# A minibinder against a Burkholderia DDE-type integrase/transposase/recombinase

The binder covers a mostly helical surface of a Burkholderia DDE-type integrase/transposase/recombinase, where nonpolar side chains lie among charged and polar ones. It is a minibinder of 63 residues in three helices.

Target sequence, possibly one domain of the protein: MPDEKRSFVAEHAGSIWYGDVLHGPTLLLNGRRRKVYLVSLMDDASRLIAHSAFCLSENALEIEGVLKQALMRRGIPGKLVVDNGSAYRSATLQGICARLGIRLVHCQPYQPTSKGKLERWHRTLRSLFLAELDTTHIRELGDLNARLWAWIETIYHQSRHSALGEHTPLSRYQQ

Starting binder: MTLREAIRRFRRYSRELLEANAAEDGSRESRRRVRRAARRYLRALDRLLADPDLDEVRFFFGQ

Structure prediction before any mutation:
Amino acid sequence: MPDEKRSFVAEHAGSIWYGDVLHGPTLLLNGRRRKVYLVSLMDDASRLIAHSAFCLSENALEIEGVLKQALMRRGIPGKLVVDNGSAYRSATLQGICARLGIRLVHCQPYQPTSKGKLERWHRTLRSLFLAELDTTHIRELGDLNARLWAWIETIYHQSRHSALGEHTPLSRYQQ
Amino acid sequence: MTLREAIRRFRRYSRELLEANAAEDGSRESRRRVRRAARRYLRALDRLLADPDLDEVRFFFGQ
């Protein structure tokens, strides 16, 4: 008989993070058309965004920067789950995880592990943040990120999330 | 608009957006209300971030 599937959902907040990159819009930044990428780290149990930032690429340096900020703000997870992309295979990222005792797990292609949670985060961001953003006020990357960070902290983290019952990401994270 | 008024508007529209999110039930009308509230919130945020005396606000938002 097959064993019951074990849940990999963390029993408490802060123990498992998922990382992903959303391909964002092309914006006029400093007079040039630049595609932006949203690099995000999300706590599995609470859906809290440990950190997220718009970047001008999805390479390893950008991912490492977001990870360092998330660690500074939220502490050190036991596990970090990312896709199998080459940006997540950098020696620097692996070294950070090894030094801090973070188990770095690469999802296999086409595995539907955390895909639904991250897809929902990206859908929420597209429909409630990007769709309503007035890009005439966005002239450099810092303008975009200041608005993203305000929205994450004042709205997303404090909104009731249907997957969390009566909790918000912030209230679930603080349990 | 004064800085005090900009802060008051941002706080008001933050609360209204949180309330609209909490009342969202999947209907077309409730989603429209959320979008309208989000637009007002973002306009209030734009005014707040445009004020040169608000560099400290960027600090609180994790810049």
């Amino acid at each position: 008989m097959p064993d019951e599937k074990r849940s990999f959902v963390a029993e408490h907040a802060g123990s498992i993070w998922y990382g992903d990159v959303l391909h964002g819009p092309t914006l006029l930044l400093n007079g040039r058309r630049r595609k932006v990428y949203l690099v995000s780290l999300m706590d599995d149990a609470s859906r809290l965004i440990a950190h997220s930032a718009f970047c001008l690429s999805e390479n390893a340096l950008e991912i490492e920067g977001v990870l360092k900020q998330a660690l500074m703000r939220r502490g050190i997870p036991g596990k970090l789950v990312v896709d199998n992309g080459s940006a997540y295979r950098s020696a620097t990222l692996q070294g950070i995880c090894a030094r801090l005792g973070i188990r770095l797990v690469h999802c296999q292609p086409y595995q539907p592990t955390s895909k639904g949670k991250l897809e929902r985060w990206h859908r929420t961001l597209r429909s409630l943040f990007l769709a309503e953003l007035d890009t005439t006020h966005i002239r450099e990357l810092g303008d975009l990120n200041a608005r993203l960070w305000a929205w994450i902290e004042t709205i997303y983290h404090q909104s009731r999330h249907s997957a969390l019952g009566e909790h918000t990401p912030l209230s679930r994270y603080q349990q | 608009m004064t800085l005090r008024e900009a802060i008051r508007r941002f706080r008001r529209y933050s609360r209204e957006l949180l309330e609209a999110n909490a009342a969202e039930d999947g209907s077309r009308e409730s989603r429209r209300r959320v979008r309208r509230a989000a637009r007002r919130y973002l306009r209030a945020l734009d005014r707040l971030l445009a004020d040169p005396d608000l560099d400290e606000v960027r600090f609180f938002f994790g810049q």

At the start, binder helix 1 lies against target Thr154, Ile155, Gln158 and Ser159. Helix 2 spans target residues from Phe129 and Glu132 to Arg147, Ala150 and Trp151, while helix 3 reaches target Ala150 and Thr154.

Every structure and effect on binding here is a computational call, not a measurement. Each step is compared with the parent, the best design so far. Residues belong to the binder unless marked as the target's.

## 1. Ser14→Ala and Ala38→Ser

Here Ser14→Ala and Ala38→Ser are examined together, and predicted binding is enhanced. Position 14, in helix 1, only grazes target Ile155 with either side chain, and position 38, in helix 2, stays against target Glu132. Alanine may stabilize helix 1, but the unchanged contacts do not explain the gain. Both substitutions are carried forward.

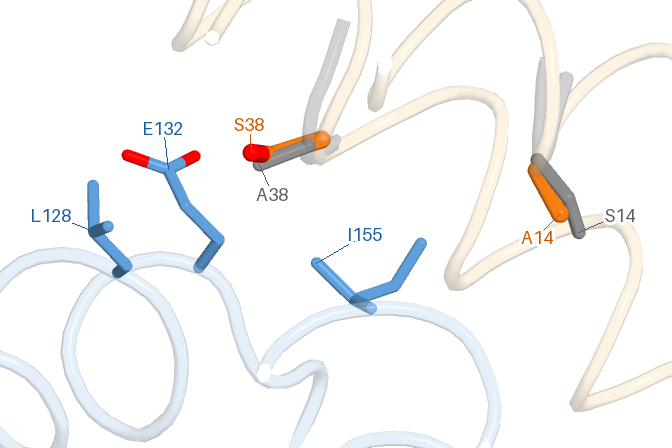
Ala38→Ser and Ser14→Ala with target Leu128, Glu132 and Ile155, showing old side chains in gray, new ones in orange and target residues in blue. Throughout, dashed lines are the polar contacts of just the one model drawn; some don't hold up in repeat predictions, and the text doesn't count them.

## 2. Leu18→Tyr

Introducing Leu18→Tyr sharply decreases predicted affinity. In the parent, this helix 1 leucine nestles against target Ile155, Gln158 and Ser159; with tyrosine, the binder cannot be placed reliably. A long, rigid ring may not fit the space that leucine fills. The parent stands.

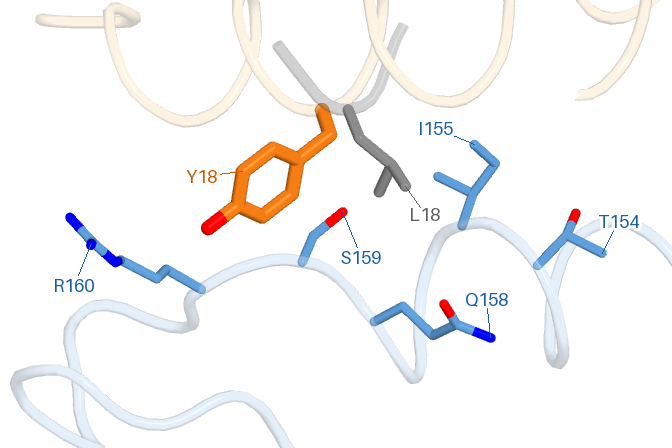
Leu18→Tyr with target Ile155, Gln158 and Ser159.

## 3. Leu18→Phe

When you put Leu18→Phe into the binder, predicted affinity falls steeply. Leucine's packing against target Ile155, Gln158 and Ser159 gives way to an uncertain binding mode. Phenylalanine lacks tyrosine's hydroxyl, which suggests that the ring itself is the difficulty. Leu18 stays.

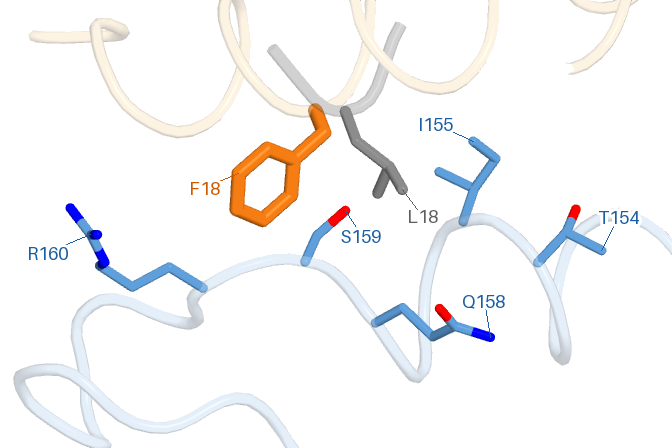
Leu18→Phe with target Ile155, Gln158 and Ser159.

## 4. Asp46→Arg

Our model estimates that Asp46→Arg greatly diminishes binding. Asp46, in helix 2, forms a salt bridge with target Arg147 and touches target His137, although it also lies near the like charge of target Asp134. The arginine variant has no dependable pose, perhaps because it brings a long, positive side chain toward target Arg147. It is dropped.

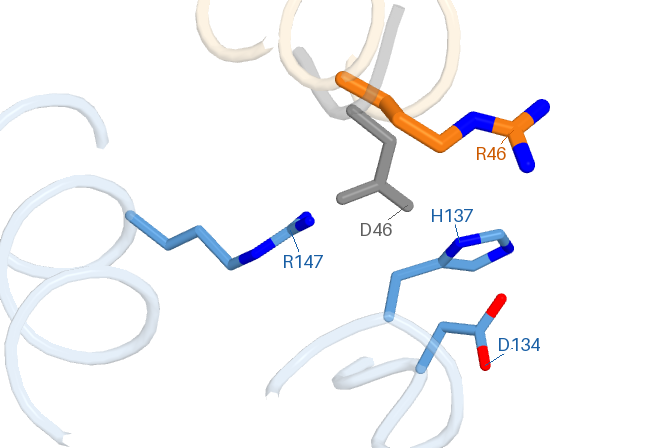
Asp46→Arg with target Asp134, His137 and Arg147.

## 5. Ile7→Lys and Arg40→Glu

It seems that Ile7→Lys and Arg40→Glu, placed in the parent, are favorable to predicted binding. Neither position 7 in helix 1 nor position 40 in helix 2 holds a consistent target contact, before or after. Any benefit is presumably indirect, through the binder's fold or charge distribution. Both substitutions join the parent.

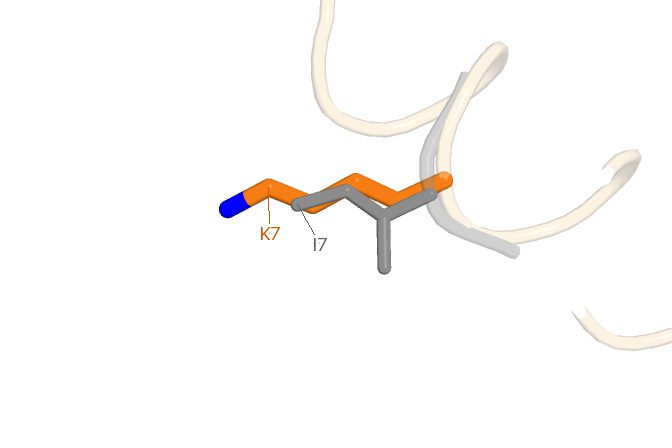
Ile7→Lys, with no target residue close enough to be drawn.

## 6. Ala14→Phe and Arg39→Ile

The Ala14→Phe and Arg39→Ile substitutions severely compromise predicted affinity. In the parent, Ala14 brushes target Ile155, and Arg39 in helix 2 lightly touches target Glu132. The variant has no well-defined placement. Phenylalanine could crowd the interface, and isoleucine removes a positive charge near a glutamate, but these effects cannot be separated. Neither is kept.

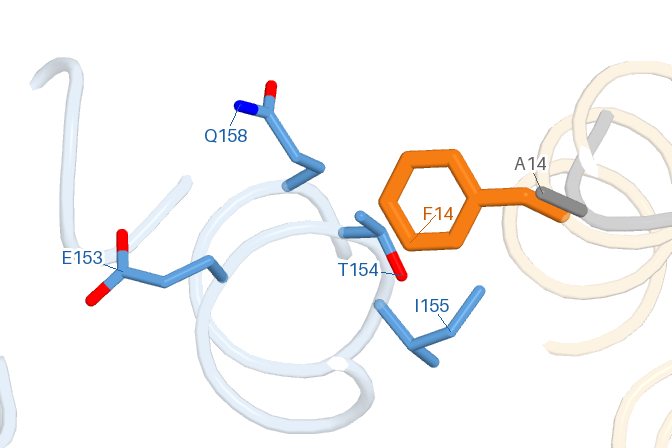
Ala14→Phe, laid onto the parent's pose, with target Thr154, Ile155 and Gln158.

## 7. Leu17→Glu and Leu49→Phe

Here Leu17→Glu and Leu49→Phe are examined, and modelled binding is greatly diminished. Leu17 in helix 1 rests on target Ile155, and Leu49 in helix 2 on target Ala146 and Arg147. No reliable complex emerges after the change. A charge against isoleucine, an oversized ring at position 49, or both could be responsible. The parent is retained.

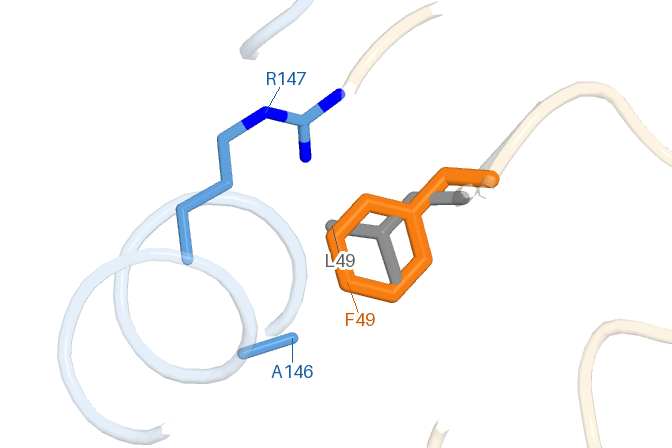
Leu49→Phe with target Ala146 and Arg147.

## 8. Leu18→Gln and Leu42→Glu

Introducing Leu18→Gln and Leu42→Glu strongly decreases computed affinity. Gln18 hydrogen-bonds to the backbone of target Thr154 and still touches target Gln158, but loses target Ile155 and Ser159. In helix 2, Glu42 trades leucine's packing against target Phe129, Glu132 and Leu133 for a salt bridge with target Arg147. Tyr41 also loses its hydrogen bond to the target Ala150 backbone and its contact with target Trp151. The new polar bonds apparently do not repay the lost packing, and the pair is discarded.

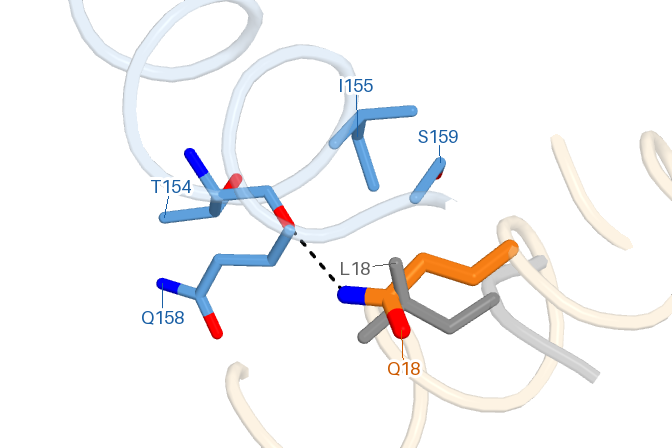
Leu18→Gln with target Thr154, Ile155, Gln158 and Ser159.

## 9. Leu17→Met, Glu29→Ala and Asp46→Ala

When you put Leu17→Met, Glu29→Ala and Asp46→Ala into the binder, predicted affinity rises. Met17 keeps the contact with target Ile155, and position 29 in helix 2 has no lasting target contact either way. Ala46 merely grazes target Arg147, giving up the salt bridge and the contact with target His137, but also removing the like charge near target Asp134. Ser38 gains a hydrogen bond to the target Leu128 backbone.

Relief of repulsion may help, though no substitution can be credited alone. The salt bridge appears dispensable, which points to arginine itself as the problem in step 4. All three are carried forward.

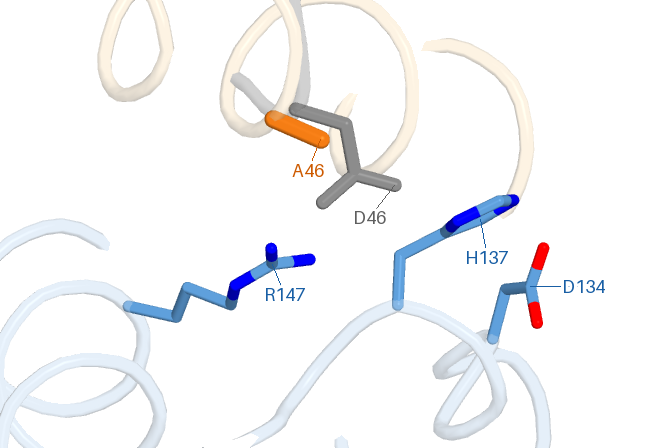
Asp46→Ala with target Asp134, His137 and Arg147.

## 10. Leu18→Phe and Arg39→Lys

Our model estimates that Leu18→Phe with Arg39→Lys weakens binding drastically. The parent has Leu18 against target Ile155, Gln158 and Ser159, and a salt bridge from Arg39 to target Glu132; the variant's pose is unresolved. Phenylalanine alone has a similar effect in step 3, so little is learned about lysine, which preserves the charge. The parent stands.

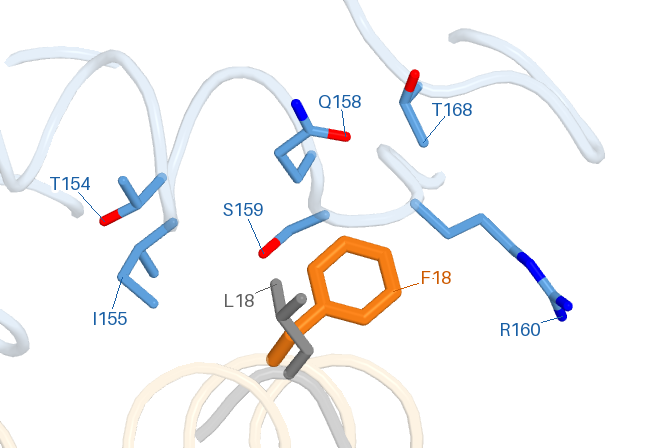
Leu18→Phe, laid onto the parent's pose, with target Ile155, Gln158 and Ser159.

## 11. Leu42→Tyr and Leu45→Trp

It seems that Leu42→Tyr and Leu45→Trp, both in helix 2, are highly unfavorable to predicted binding. Tyr42 leaves target Phe129, Glu132 and Leu133 for target Arg147. Trp45 keeps target Ala150 but exchanges target Arg147 for a hydrogen bond to the target Ala146 backbone.

The binder shifts, plausibly to accommodate the rings. Phe60 and Phe61 in helix 3 gain contacts, but Ser38 loses target Leu128 and Glu132, and Arg39 loses its salt bridge. Both leucines stay.

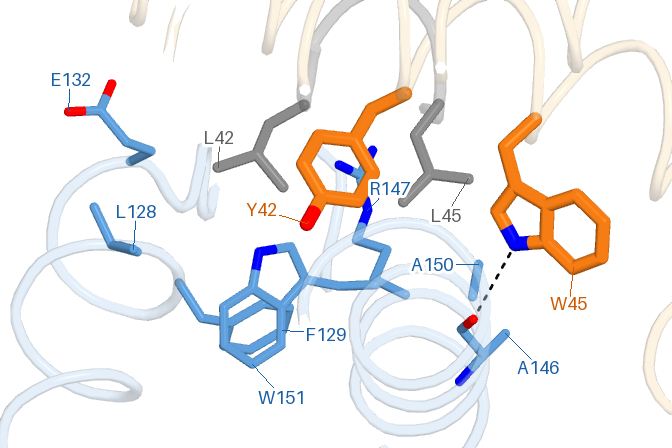
Leu42→Tyr and Leu45→Trp with target Phe129, Glu132, Ala146, Arg147 and Ala150.

## 12. Arg35→Met, Leu45→Ile and Leu49→Glu

The Arg35→Met, Leu45→Ile and Leu49→Glu substitutions badly compromise predicted affinity. Along the parent's helix 2, Arg35 meets target Glu132, Leu45 meets target Arg147 and Ala150, and Leu49 meets target Ala146 and Arg147. The variant cannot be positioned with confidence. Lost charge at 35, altered branching at 45 or lost nonpolar packing at 49 could each contribute. None is kept.

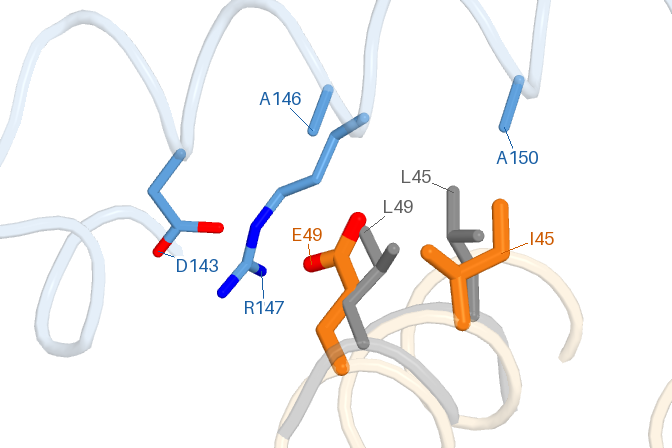
Leu49→Glu and Leu45→Ile, laid onto the parent's pose, with target Asp143, Ala146, Arg147 and Ala150.

## 13. Leu18→Lys

Here Leu18→Lys is examined, and predicted binding is sharply diminished. No trustworthy pose replaces leucine's fit against target Ile155, Gln158 and Ser159. Lysine is flexible but charged, so together with the aromatic variants it suggests that this site needs both compactness and nonpolar character. Leu18 remains.

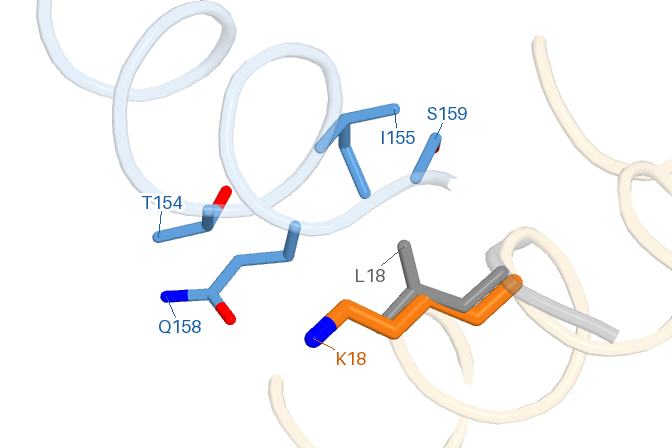
Leu18→Lys, laid onto the parent's pose, with target Ile155, Gln158 and Ser159.

## 14. Val57→Glu

Introducing Val57→Glu increases predicted affinity. Val57, in helix 3, has no consistent target contact, whereas the longer, negative glutamate forms a salt bridge with target Arg73. Nearby, Phe60 takes over target Ala150 from Phe61, which gains target Glu153. The benefit may come from the charge pair, the rearranged packing or both. Glu57 is carried forward.

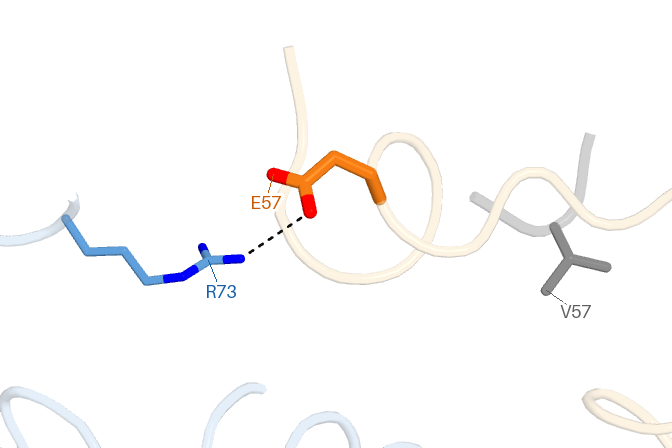
Val57→Glu with target Arg73, the old binder laid onto the new pose.

## 15. Phe61→Ala

When you put Phe61→Ala into the binder, predicted affinity roughly holds. The ring lies against target Arg73, Trp149 and Glu153; alanine loses these contacts, and the salt bridge from Glu57 to target Arg73 disappears too. This edge of the interface appears forgiving, and the bridge alone may not explain step 14. With no clear gain, the parent keeps Phe61.

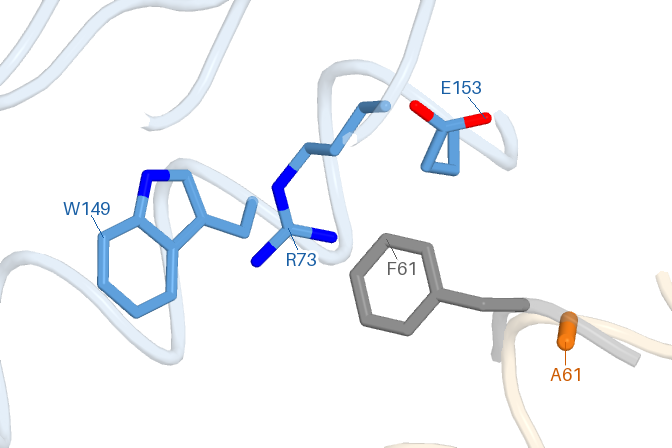
Phe61→Ala with target Arg73, Trp149 and Glu153.

## 16. Ala14→Ser, Leu18→Phe and Tyr41→Val

Our model estimates that Ala14→Ser, Leu18→Phe and Tyr41→Val greatly diminish binding. Ala14 and Leu18 both adjoin target Ile155. Tyr41, in helix 2, lies against target Trp151 and Ile155 and hydrogen-bonds to target Thr154 and the backbone of target Ala150 and Trp151. Valine offers neither ring nor hydroxyl, and the variant has no reliable pose, although Phe18 alone could account for that. The parent is unchanged.

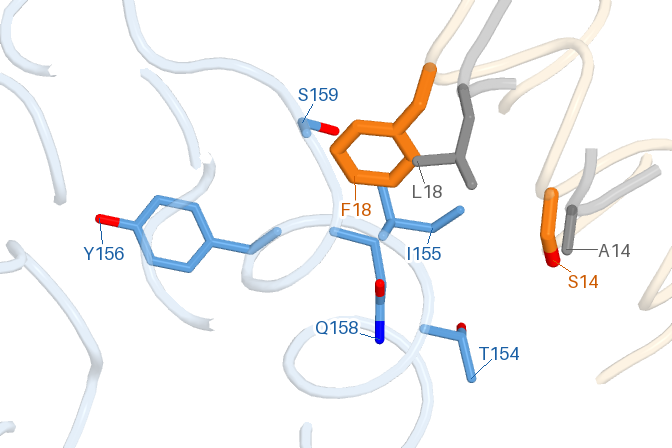
Leu18→Phe and Ala14→Ser, laid onto the parent's pose, with target Thr154, Ile155, Gln158 and Ser159.

## 17. Leu18→Thr, Tyr41→Trp and Glu56→Asp

It seems that Leu18→Thr, Tyr41→Trp and Glu56→Asp are strongly unfavorable to modelled binding. Thr18 keeps target Ile155 and Gln158 but not Ser159. Trp41 contacts target Ala150, Trp151 and Ile155 without tyrosine's hydrogen bonds, and position 56 in helix 3 still only skims target Ala146. Ser38 and Arg39 lose packing against target Glu132, and Ser38 loses its bond to target Leu128. Positions 18 and 41 are the likelier causes, though neither is isolated. All three are dropped.

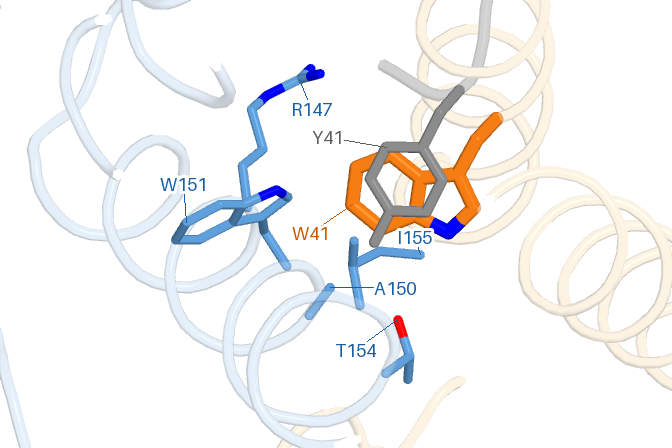
Tyr41→Trp with target Ala150, Trp151, Thr154 and Ile155.

## 18. Leu42→Phe and Leu45→Met

The Leu42→Phe and Leu45→Met substitutions compromise predicted affinity, though less severely than the pair in step 11. Both retain the leucines' target partners, and Met45 adds target Trp151. However, Asn21 loses its hydrogen bond to target Ser159, and Ser38 trades its bond to target Leu128 and its packing against target Glu132 for a hydrogen bond to that glutamate. Extra bulk or length may disturb how the binder sits. The parent is kept.

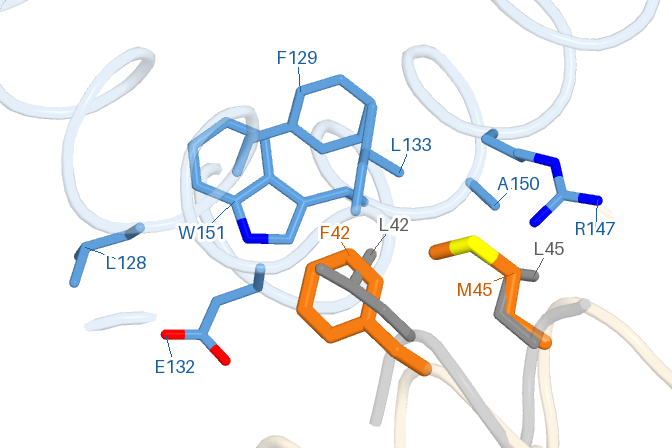
Leu42→Phe and Leu45→Met with target Phe129, Glu132, Leu133, Arg147, Ala150 and Trp151.

## The resulting design

The best design comes from step 14 and is predicted to bind far better than the start, with a confidently modelled interface. It carries Ile7→Lys, Ser14→Ala, Leu17→Met, Glu29→Ala, Ala38→Ser, Arg40→Glu, Asp46→Ala and Val57→Glu.

Final binder: MTLREAKRRFRRYAREMLEANAAEDGSRASRRRVRRASREYLRALARLLADPDLDEERFFFGQ

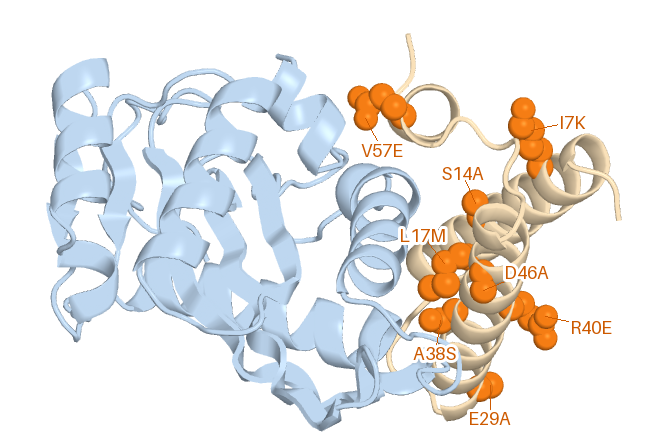
The final complex, with the target in pale blue, the binder in pale orange and side chains that differ from the start as orange spheres.

## What this target wants from a binder

The predictions favor a core of medium-sized nonpolar side chains around a tyrosine. The evidence is clearest for Leu18 against target Ile155, Gln158 and Ser159. Combined substitutions also support keeping Leu42 by target Phe129 and Leu133, Leu45 and Leu49 along target Arg147, methionine or leucine at 17, and Tyr41, which both packs and hydrogen-bonds around target Trp151 and Thr154.

Around that core, the favored design has small residues at 14 and 46 and polar partners for the target: Asn21 for target Ser159, Ser38 for the target Leu128 backbone, Arg39 for target Glu132 and Glu57 for target Arg73. Phe61 appears optional.

The predictions argue against aromatic residues or lysine at 18 and arginine at 46. Less directly, they disfavor glutamate at 17, 42 or 49, bulky rings at 14, 42, 45 or 49, and new polar bonds gained at the expense of core packing.